Designing a minibinder for an archaeal sulfur carrier protein

The target is the molybdopterin synthase sulfur carrier subunit from a Thermoproteota archaeon.

Target sequence: MPLVKVKLYMSFREIAGSEEISLYLPDGATVADMLEEISKELPELGRRIEKEDYILMKGGRWPKPHEKLSEGDEFALFPPVGGGSPEVL

Starting binder: MPRSRLSPSQQKRLKRLFRELQREFERLQSKEGDSDEIVDRAIRLMREMAPVVSPRLARYIQQAIQEIQEAADDDHVLPIVGAVLYIIKRRYF

The predicted pose of the binder on its target:
Amino acid sequence: MPLVKVKLYMSFREIAGSEEISLYLPDGATVADMLEEISKELPELGRRIEKEDYILMKGGRWPKPHEKLSEGDEFALFPPVGGGSPEVL
Amino acid sequence: MPRSRLSPSQQKRLKRLFRELQREFERLQSKEGDSDEIVDRAIRLMREMAPVVSPRLARYIQQAIQEIQEAADDDHVLPIVGAVLYIIKRRYF
């Protein structure tokens, strides 16, 4: 079961209450599976992911949804420019 | 209709800044050269981009600069610069 880390930036840190999250995923799990798991663990961040209101980076590139996860993989998750803001409270 | 995004001269300036930031990004990826100097140049380029782009994207770039400056280590710099390059490319190119 690969362990992957997702670092959170800007408002996503506030939504998650953390600078990063760690996920264990089954062997053969993909980037898409990782995003689904984030959505299950953190419903507020999951709503942004479902709306495609995020930017995901693996180092300096955008990983493909079908890309398999490896042990120790690190990703970075950013909010988009001006997108996905919550309604006025 | 909304105002057009950039004048031809602004577009050329932004394209030059984008290419220069891409070069610094490639240096970060390959770990070639002094990382402090590369990070310094990347921040200056991003600061030069901010007045050229839309106000909303300018604020995003300023937040990205702050994230780089507050980062505990340089491992954060590569994905932050990558995100800025990605956004600029999608918005303007």

Every structure and outcome here is a computed prediction, untested in the lab.

1. What happens when the binder's glutamate 67 goes to valine, glycine 82 to tryptophan and tyrosine 86 to isoleucine? Glu67 hydrogen-bonds to the target's Met10 backbone and salt-bridges Arg13, while Gly82 grazes target Met57 and Tyr86 rests on target Trp62. Predicted affinity falls sharply, and no reliable binding arrangement emerges. Lost polar bonds or crowding by tryptophan could be responsible.

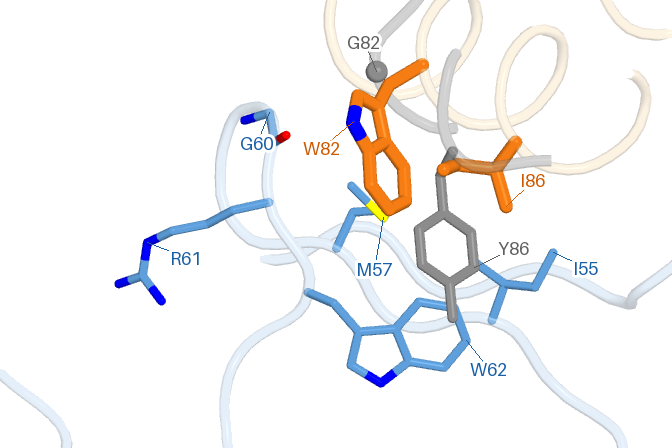
Glycine 82 to tryptophan and tyrosine 86 to isoleucine near target Met57 and Trp62, with old side chains gray, new ones orange and target residues blue. Dashes in these pictures mark polar contacts in a single prediction; some don't hold up in repeat predictions, and the text doesn't count them.

2. How about tyrosine 60 to valine, proline 79 to methionine and glycine 82 to valine? Tyr60 lies against the target's Met10, Pro80 and Val81 and hydrogen-bonds to its Pro79 backbone. The binder's own Pro79 meets target Ala76 and Phe78, and its Gly82 brushes target Met57. Predicted binding is greatly reduced, with no dependable placement. Valine lacks tyrosine's reach and hydroxyl, one plausible cause.

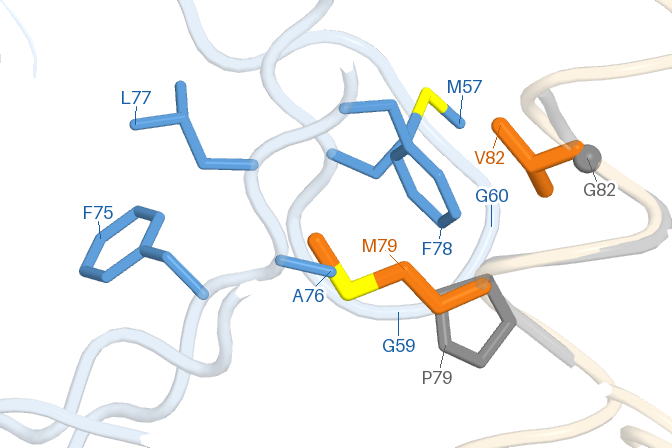
Proline 79 to methionine and glycine 82 to valine, overlaid on the earlier pose near target Met57, Ala76 and Phe78.

3. What if tyrosine 60 to valine comes with arginine 56 to serine and leucine 57 to phenylalanine? Along the same helix as Tyr60, Arg56 touches the target's Gly82 and Leu57 skims its Val81. This is expected to be a far weaker binder, again without a settled position. The shared Val60 is a suspect, though never tried alone.

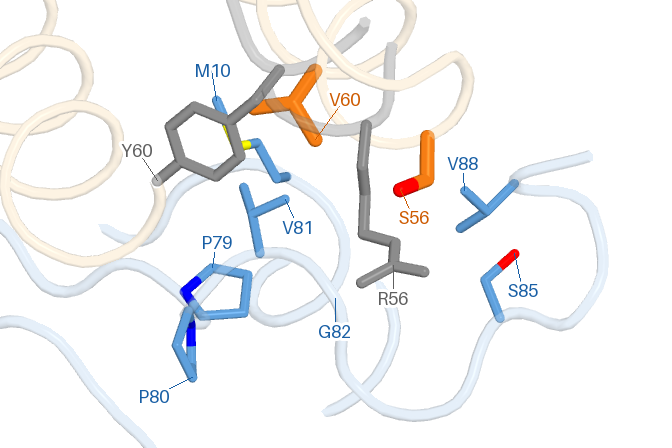
Tyrosine 60 to valine and arginine 56 to serine beside target Met10, Val81 and Gly82.

4. What does tyrosine 60 to tryptophan do by itself? Tyr60 provides both nonpolar contact and the bond to the target's Pro79 backbone. Predicted binding is improved, making this the current lead. Trp60 keeps that bond and contact with target Met10 and Val81, trading Pro80 for Ile55 and Phe78. The larger ring probably fills this hydrophobic patch better while still donating a hydrogen bond.

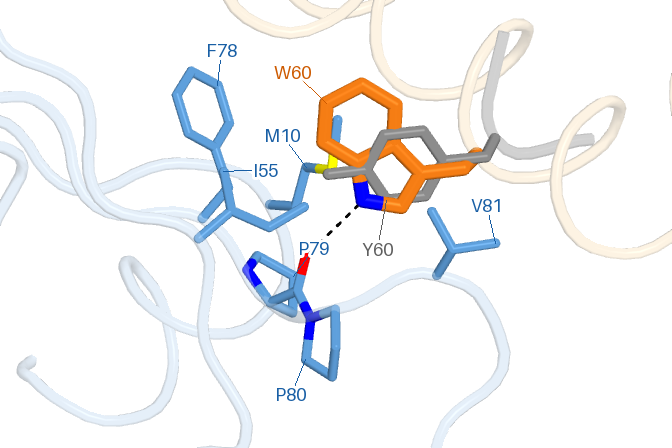
Tyrosine 60 to tryptophan among target Met10, Ile55, Phe78, Pro79 and Val81.

5. Where do isoleucine 38 to valine, proline 79 to alanine and isoleucine 87 to serine take the current lead? Ile38 has no lasting target contact, Pro79 now only brushes the surface, and Ile87 nestles against target Ile55 and Val81. The set is predicted to strongly destabilize the complex. Ala79 stays in light contact, but Ser87 hardly reaches its partners, suggesting a costly loss of hydrophobic packing.

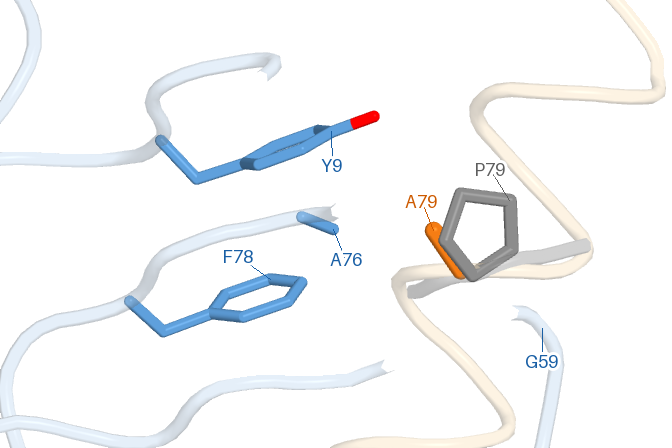
Proline 79 to alanine near target Tyr9, Gly59, Ala76 and Phe78.

6. What comes of histidine 76 to aspartate? His76, in the fourth helix, leans on and hydrogen-bonds to the target's Tyr9. Predicted binding is essentially unchanged, so the mutation is set aside. Asp76 makes a salt bridge to target Lys7 and a backbone hydrogen bond with Tyr9, perhaps just offsetting the lost ring contact.

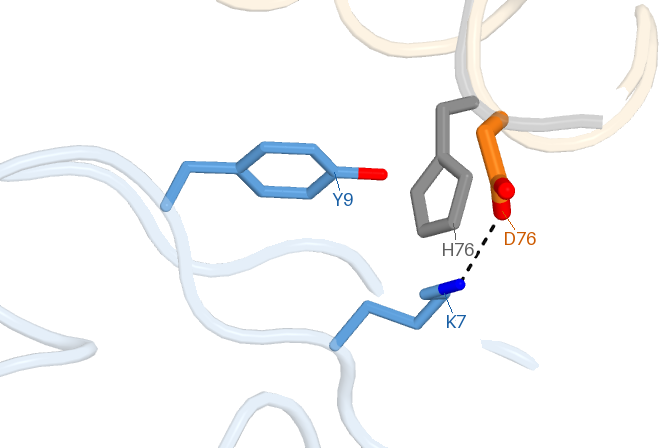
Histidine 76 to aspartate beside target Lys7 and Tyr9.

7. Does alanine 72 to lysine matter? Ala72 sits in a binder loop with no persistent target contact. Predicted affinity holds steady, and alanine stays. Lysine finds no partner either, which probably explains the indifference.

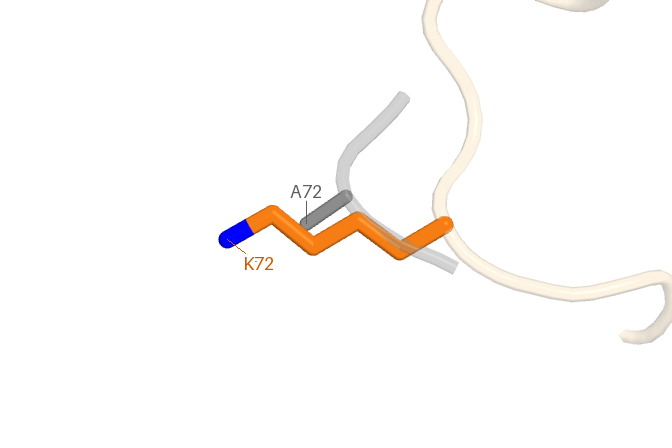
Alanine 72 to lysine, with no target residue close enough to draw.

8. How do tryptophan 60 to methionine, glutamate 67 to tryptophan and alanine 83 to phenylalanine fare? Trp60 covers the hydrophobic patch, Glu67 engages target Tyr9, Met10 and Arg13, and Ala83 tucks against target Met57 and Phe78. Predicted affinity plunges, and the binder docks differently. Met60 has no stable contact, while Trp67 and Phe83 both land on target Val81. Removing two likely anchors while enlarging a snug residue may rule out the original fit.

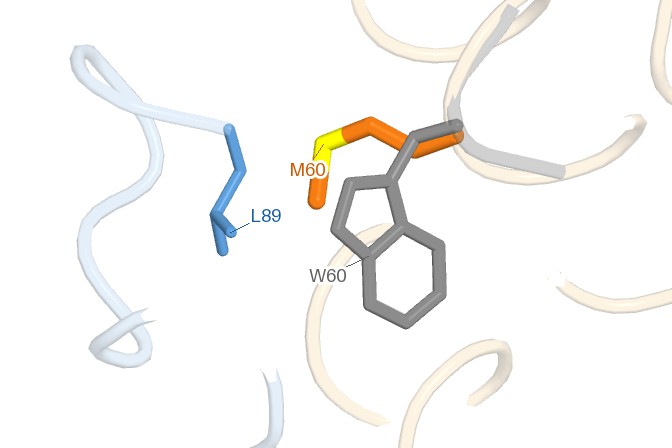
Tryptophan 60 to methionine, with the old binder overlaid on the new pose near target Leu89.

9. What about tryptophan 60 to tyrosine, glutamine 63 to aspartate and aspartate 75 to asparagine? Gln63 shares the target's Met10 with Trp60, and Asp75 just reaches target Lys7. Predicted binding is much reduced. Tyr60 gives up target Ile55 and Phe78, Asp63 scarcely meets Met10, and Asn75 drifts out of contact. Undoing round 4 probably contributes, and a short, charged aspartate may suit methionine poorly.

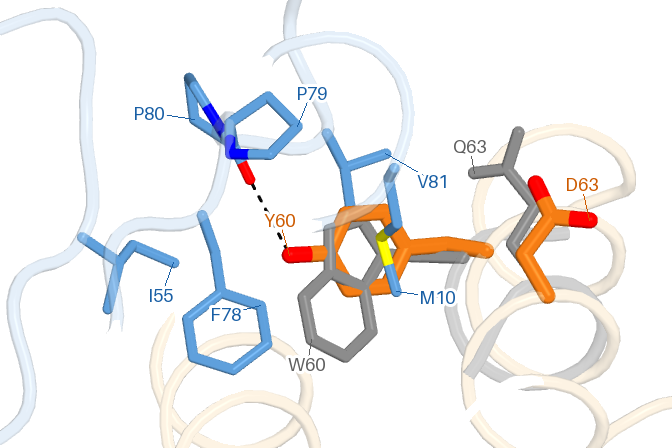
Tryptophan 60 to tyrosine and glutamine 63 to aspartate near target Met10, Ile55 and Phe78.

10. What follows from glutamate 67 to valine, alanine 83 to valine and isoleucine 87 to methionine? Glu67 supplies its polar bonds, while Ala83 and Ile87 face the target's hydrophobic strands. A weaker binder is expected. Val83 adds contact with target Ile55 and Met87 keeps the old partners, but Val67 retains only target Tyr9. Extra nonpolar contact apparently cannot replace the bonds to Met10 and Arg13, though Trp60 also slips off Ile55.

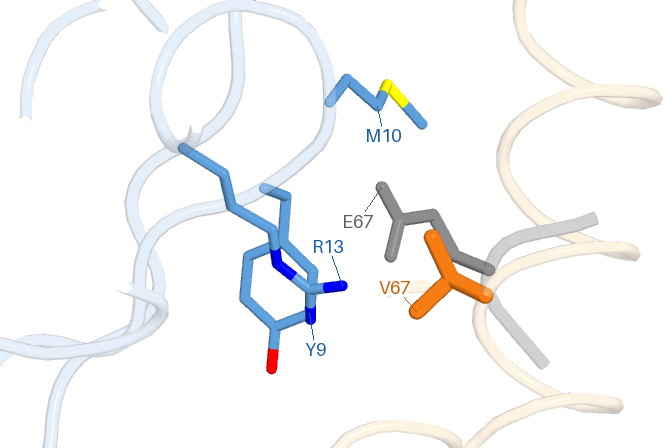
Glutamate 67 to valine beside target Tyr9, Met10 and Arg13.

11. How does the complex respond to arginine 56 to lysine, isoleucine 80 to valine and isoleucine 87 to threonine? Arg56 meets target Gly82, Ile80 sits on target Tyr9 and Phe78, and Ile87 on target Ile55 and Val81. Predicted affinity falls. Lys56 and Val80 preserve their contacts, whereas Thr87 only grazes its neighbors. As in round 5, a smaller polar residue at 87 is a likely contributor.

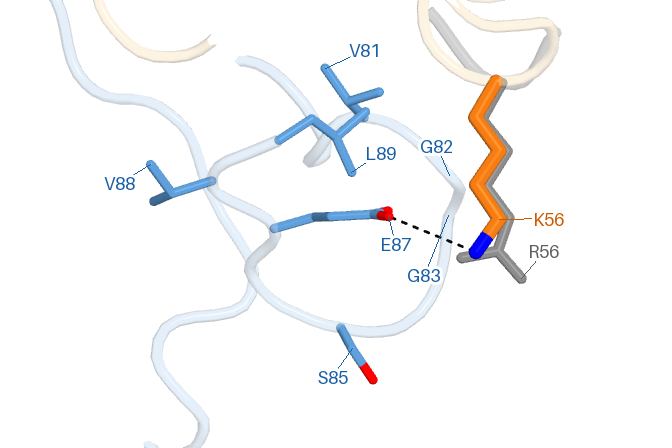
Arginine 56 to lysine near target Val81, Gly82 and Gly83.

12. What is the effect of phenylalanine 25 to tyrosine, alanine 83 to methionine and arginine 91 to glutamine? These positions touch the target's Gly60, its Met57 and Phe78, and its Val81, respectively. Together the mutations are predicted to destabilize the complex severely. Tyr25 loosens and Gln91 disengages. Met83 reaches target Ile55 while Trp60 loses Ile55 and Phe78, so the longer side chain may be displacing the tryptophan.

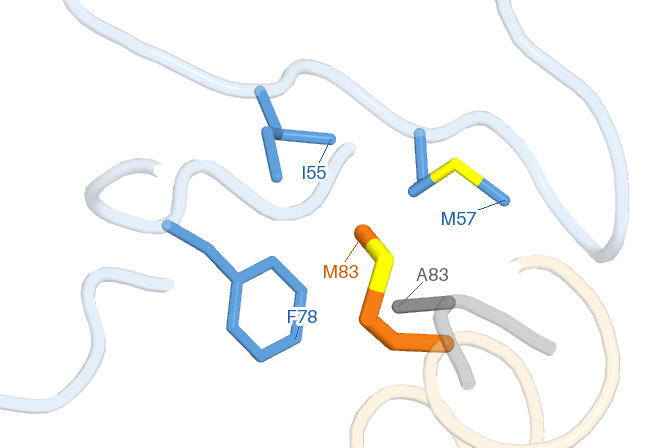
Alanine 83 to methionine among target Ile55, Met57 and Phe78.

13. And arginine 56 to asparagine alone? Arg56 rests against the target's Gly82. Predicted binding is about the same, and the current lead stands. Asn56 makes the same contact, suggesting that neither length nor positive charge is needed here.

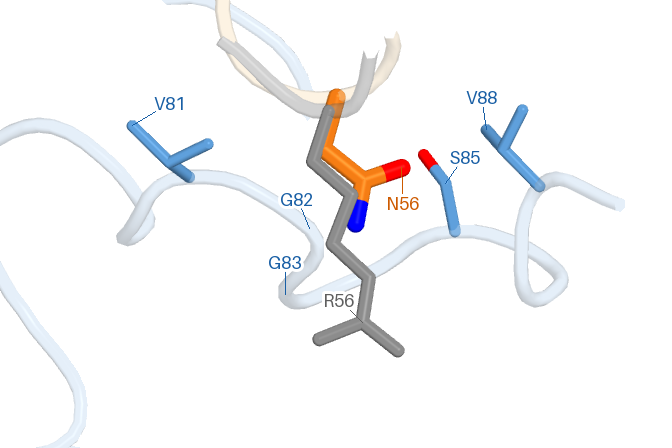
Arginine 56 to asparagine beside target Val81 and Gly82.

14. What do methionine 1 to serine, histidine 76 to aspartate and leucine 78 to valine do together? Met1 and Leu78 have no steady partners, while His76 engages target Tyr9. Predicted affinity rises, and all three enter the current lead. Ser1 remains free, Asp76 pairs with target Lys7, and Val78 settles against target Gly59. Since Asp76 alone was neutral, valine's close approach to glycine may help, but its effect is not isolated.

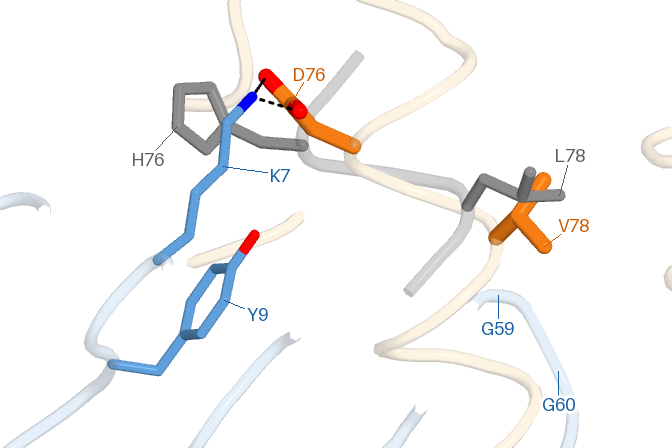
Histidine 76 to aspartate and leucine 78 to valine near target Lys7, Tyr9 and Gly59.

15. What about phenylalanine 25 to glutamine, arginine 47 to glutamine and glutamine 66 to alanine? Only Phe25, in the first helix, consistently touches the target, at Gly60. The result is expected to be a stronger binder and becomes the current lead. Gln25 merely skims that glycine, the other two stay unengaged, and Asp76 now lies near the like-charged target Glu74. These contacts do not explain the gain.

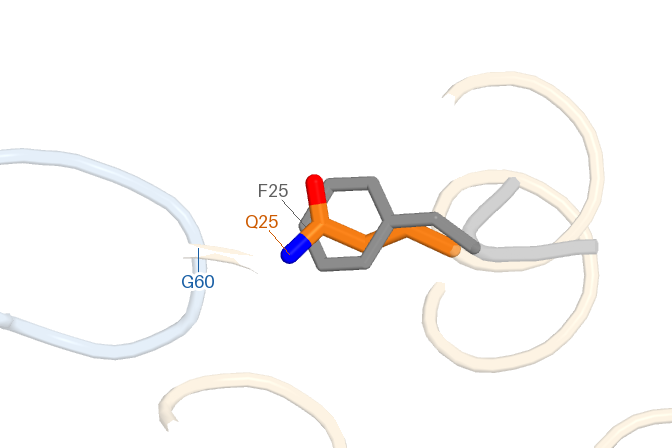
Phenylalanine 25 to glutamine beside target Gly60.

16. Does arginine 91 to serine make a difference? Arg91, near the binder's C-terminus, leans on target Val81. Predicted binding is effectively unchanged, and arginine is retained. Ser91 loses the contact, which therefore seems to contribute little.

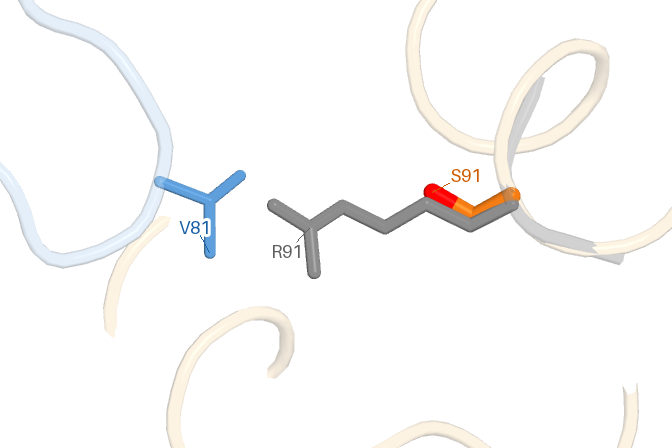
Arginine 91 to serine near target Val81.

The best design is the one from round 15, which also carries the mutations of rounds 4 and 14. Its modelled interface is confident, and its predicted binding is far better than the starting binder's.

Final binder: SPRSRLSPSQQKRLKRLFRELQREQERLQSKEGDSDEIVDRAIRLMQEMAPVVSPRLARWIQQAIAEIQEAADDDDVVPIVGAVLYIIKRRYF

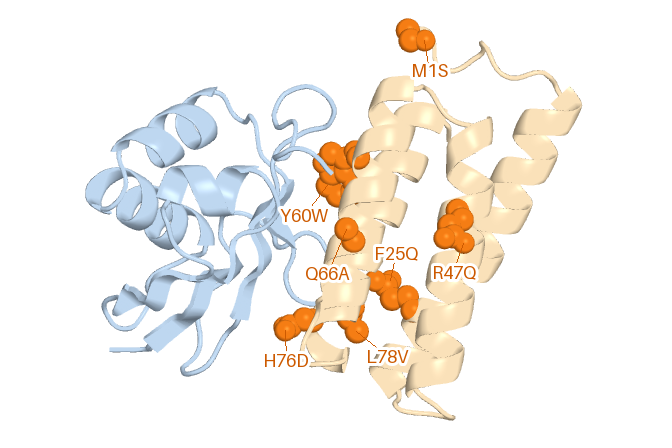
The whole final complex, with the target pale blue, the binder pale orange and side chains that differ from the start as orange spheres.

The predictions favor a binder whose third and fourth helices cover the target's hydrophobic patch of Met10, Ile55, Phe78 and Val81. The clearest preference is tryptophan at binder position 60, combining broad packing with a hydrogen bond to the target's Pro79 backbone. Other support comes mostly from combined mutations: glutamate at 67 for the target's Met10 backbone and Arg13, a small alanine at 83, and a sizeable hydrophobic residue such as isoleucine at 87. Binder Gln63, Ile80 and Tyr86 also stay, against target Met10, Phe78 and Trp62, respectively. Positions 56, 72, 76 and 91 tolerate the single substitutions tried.

The predictions argue against shrinking position 60, making 67 nonpolar, adding bulk at 82 or 83, or putting a small polar residue at 87.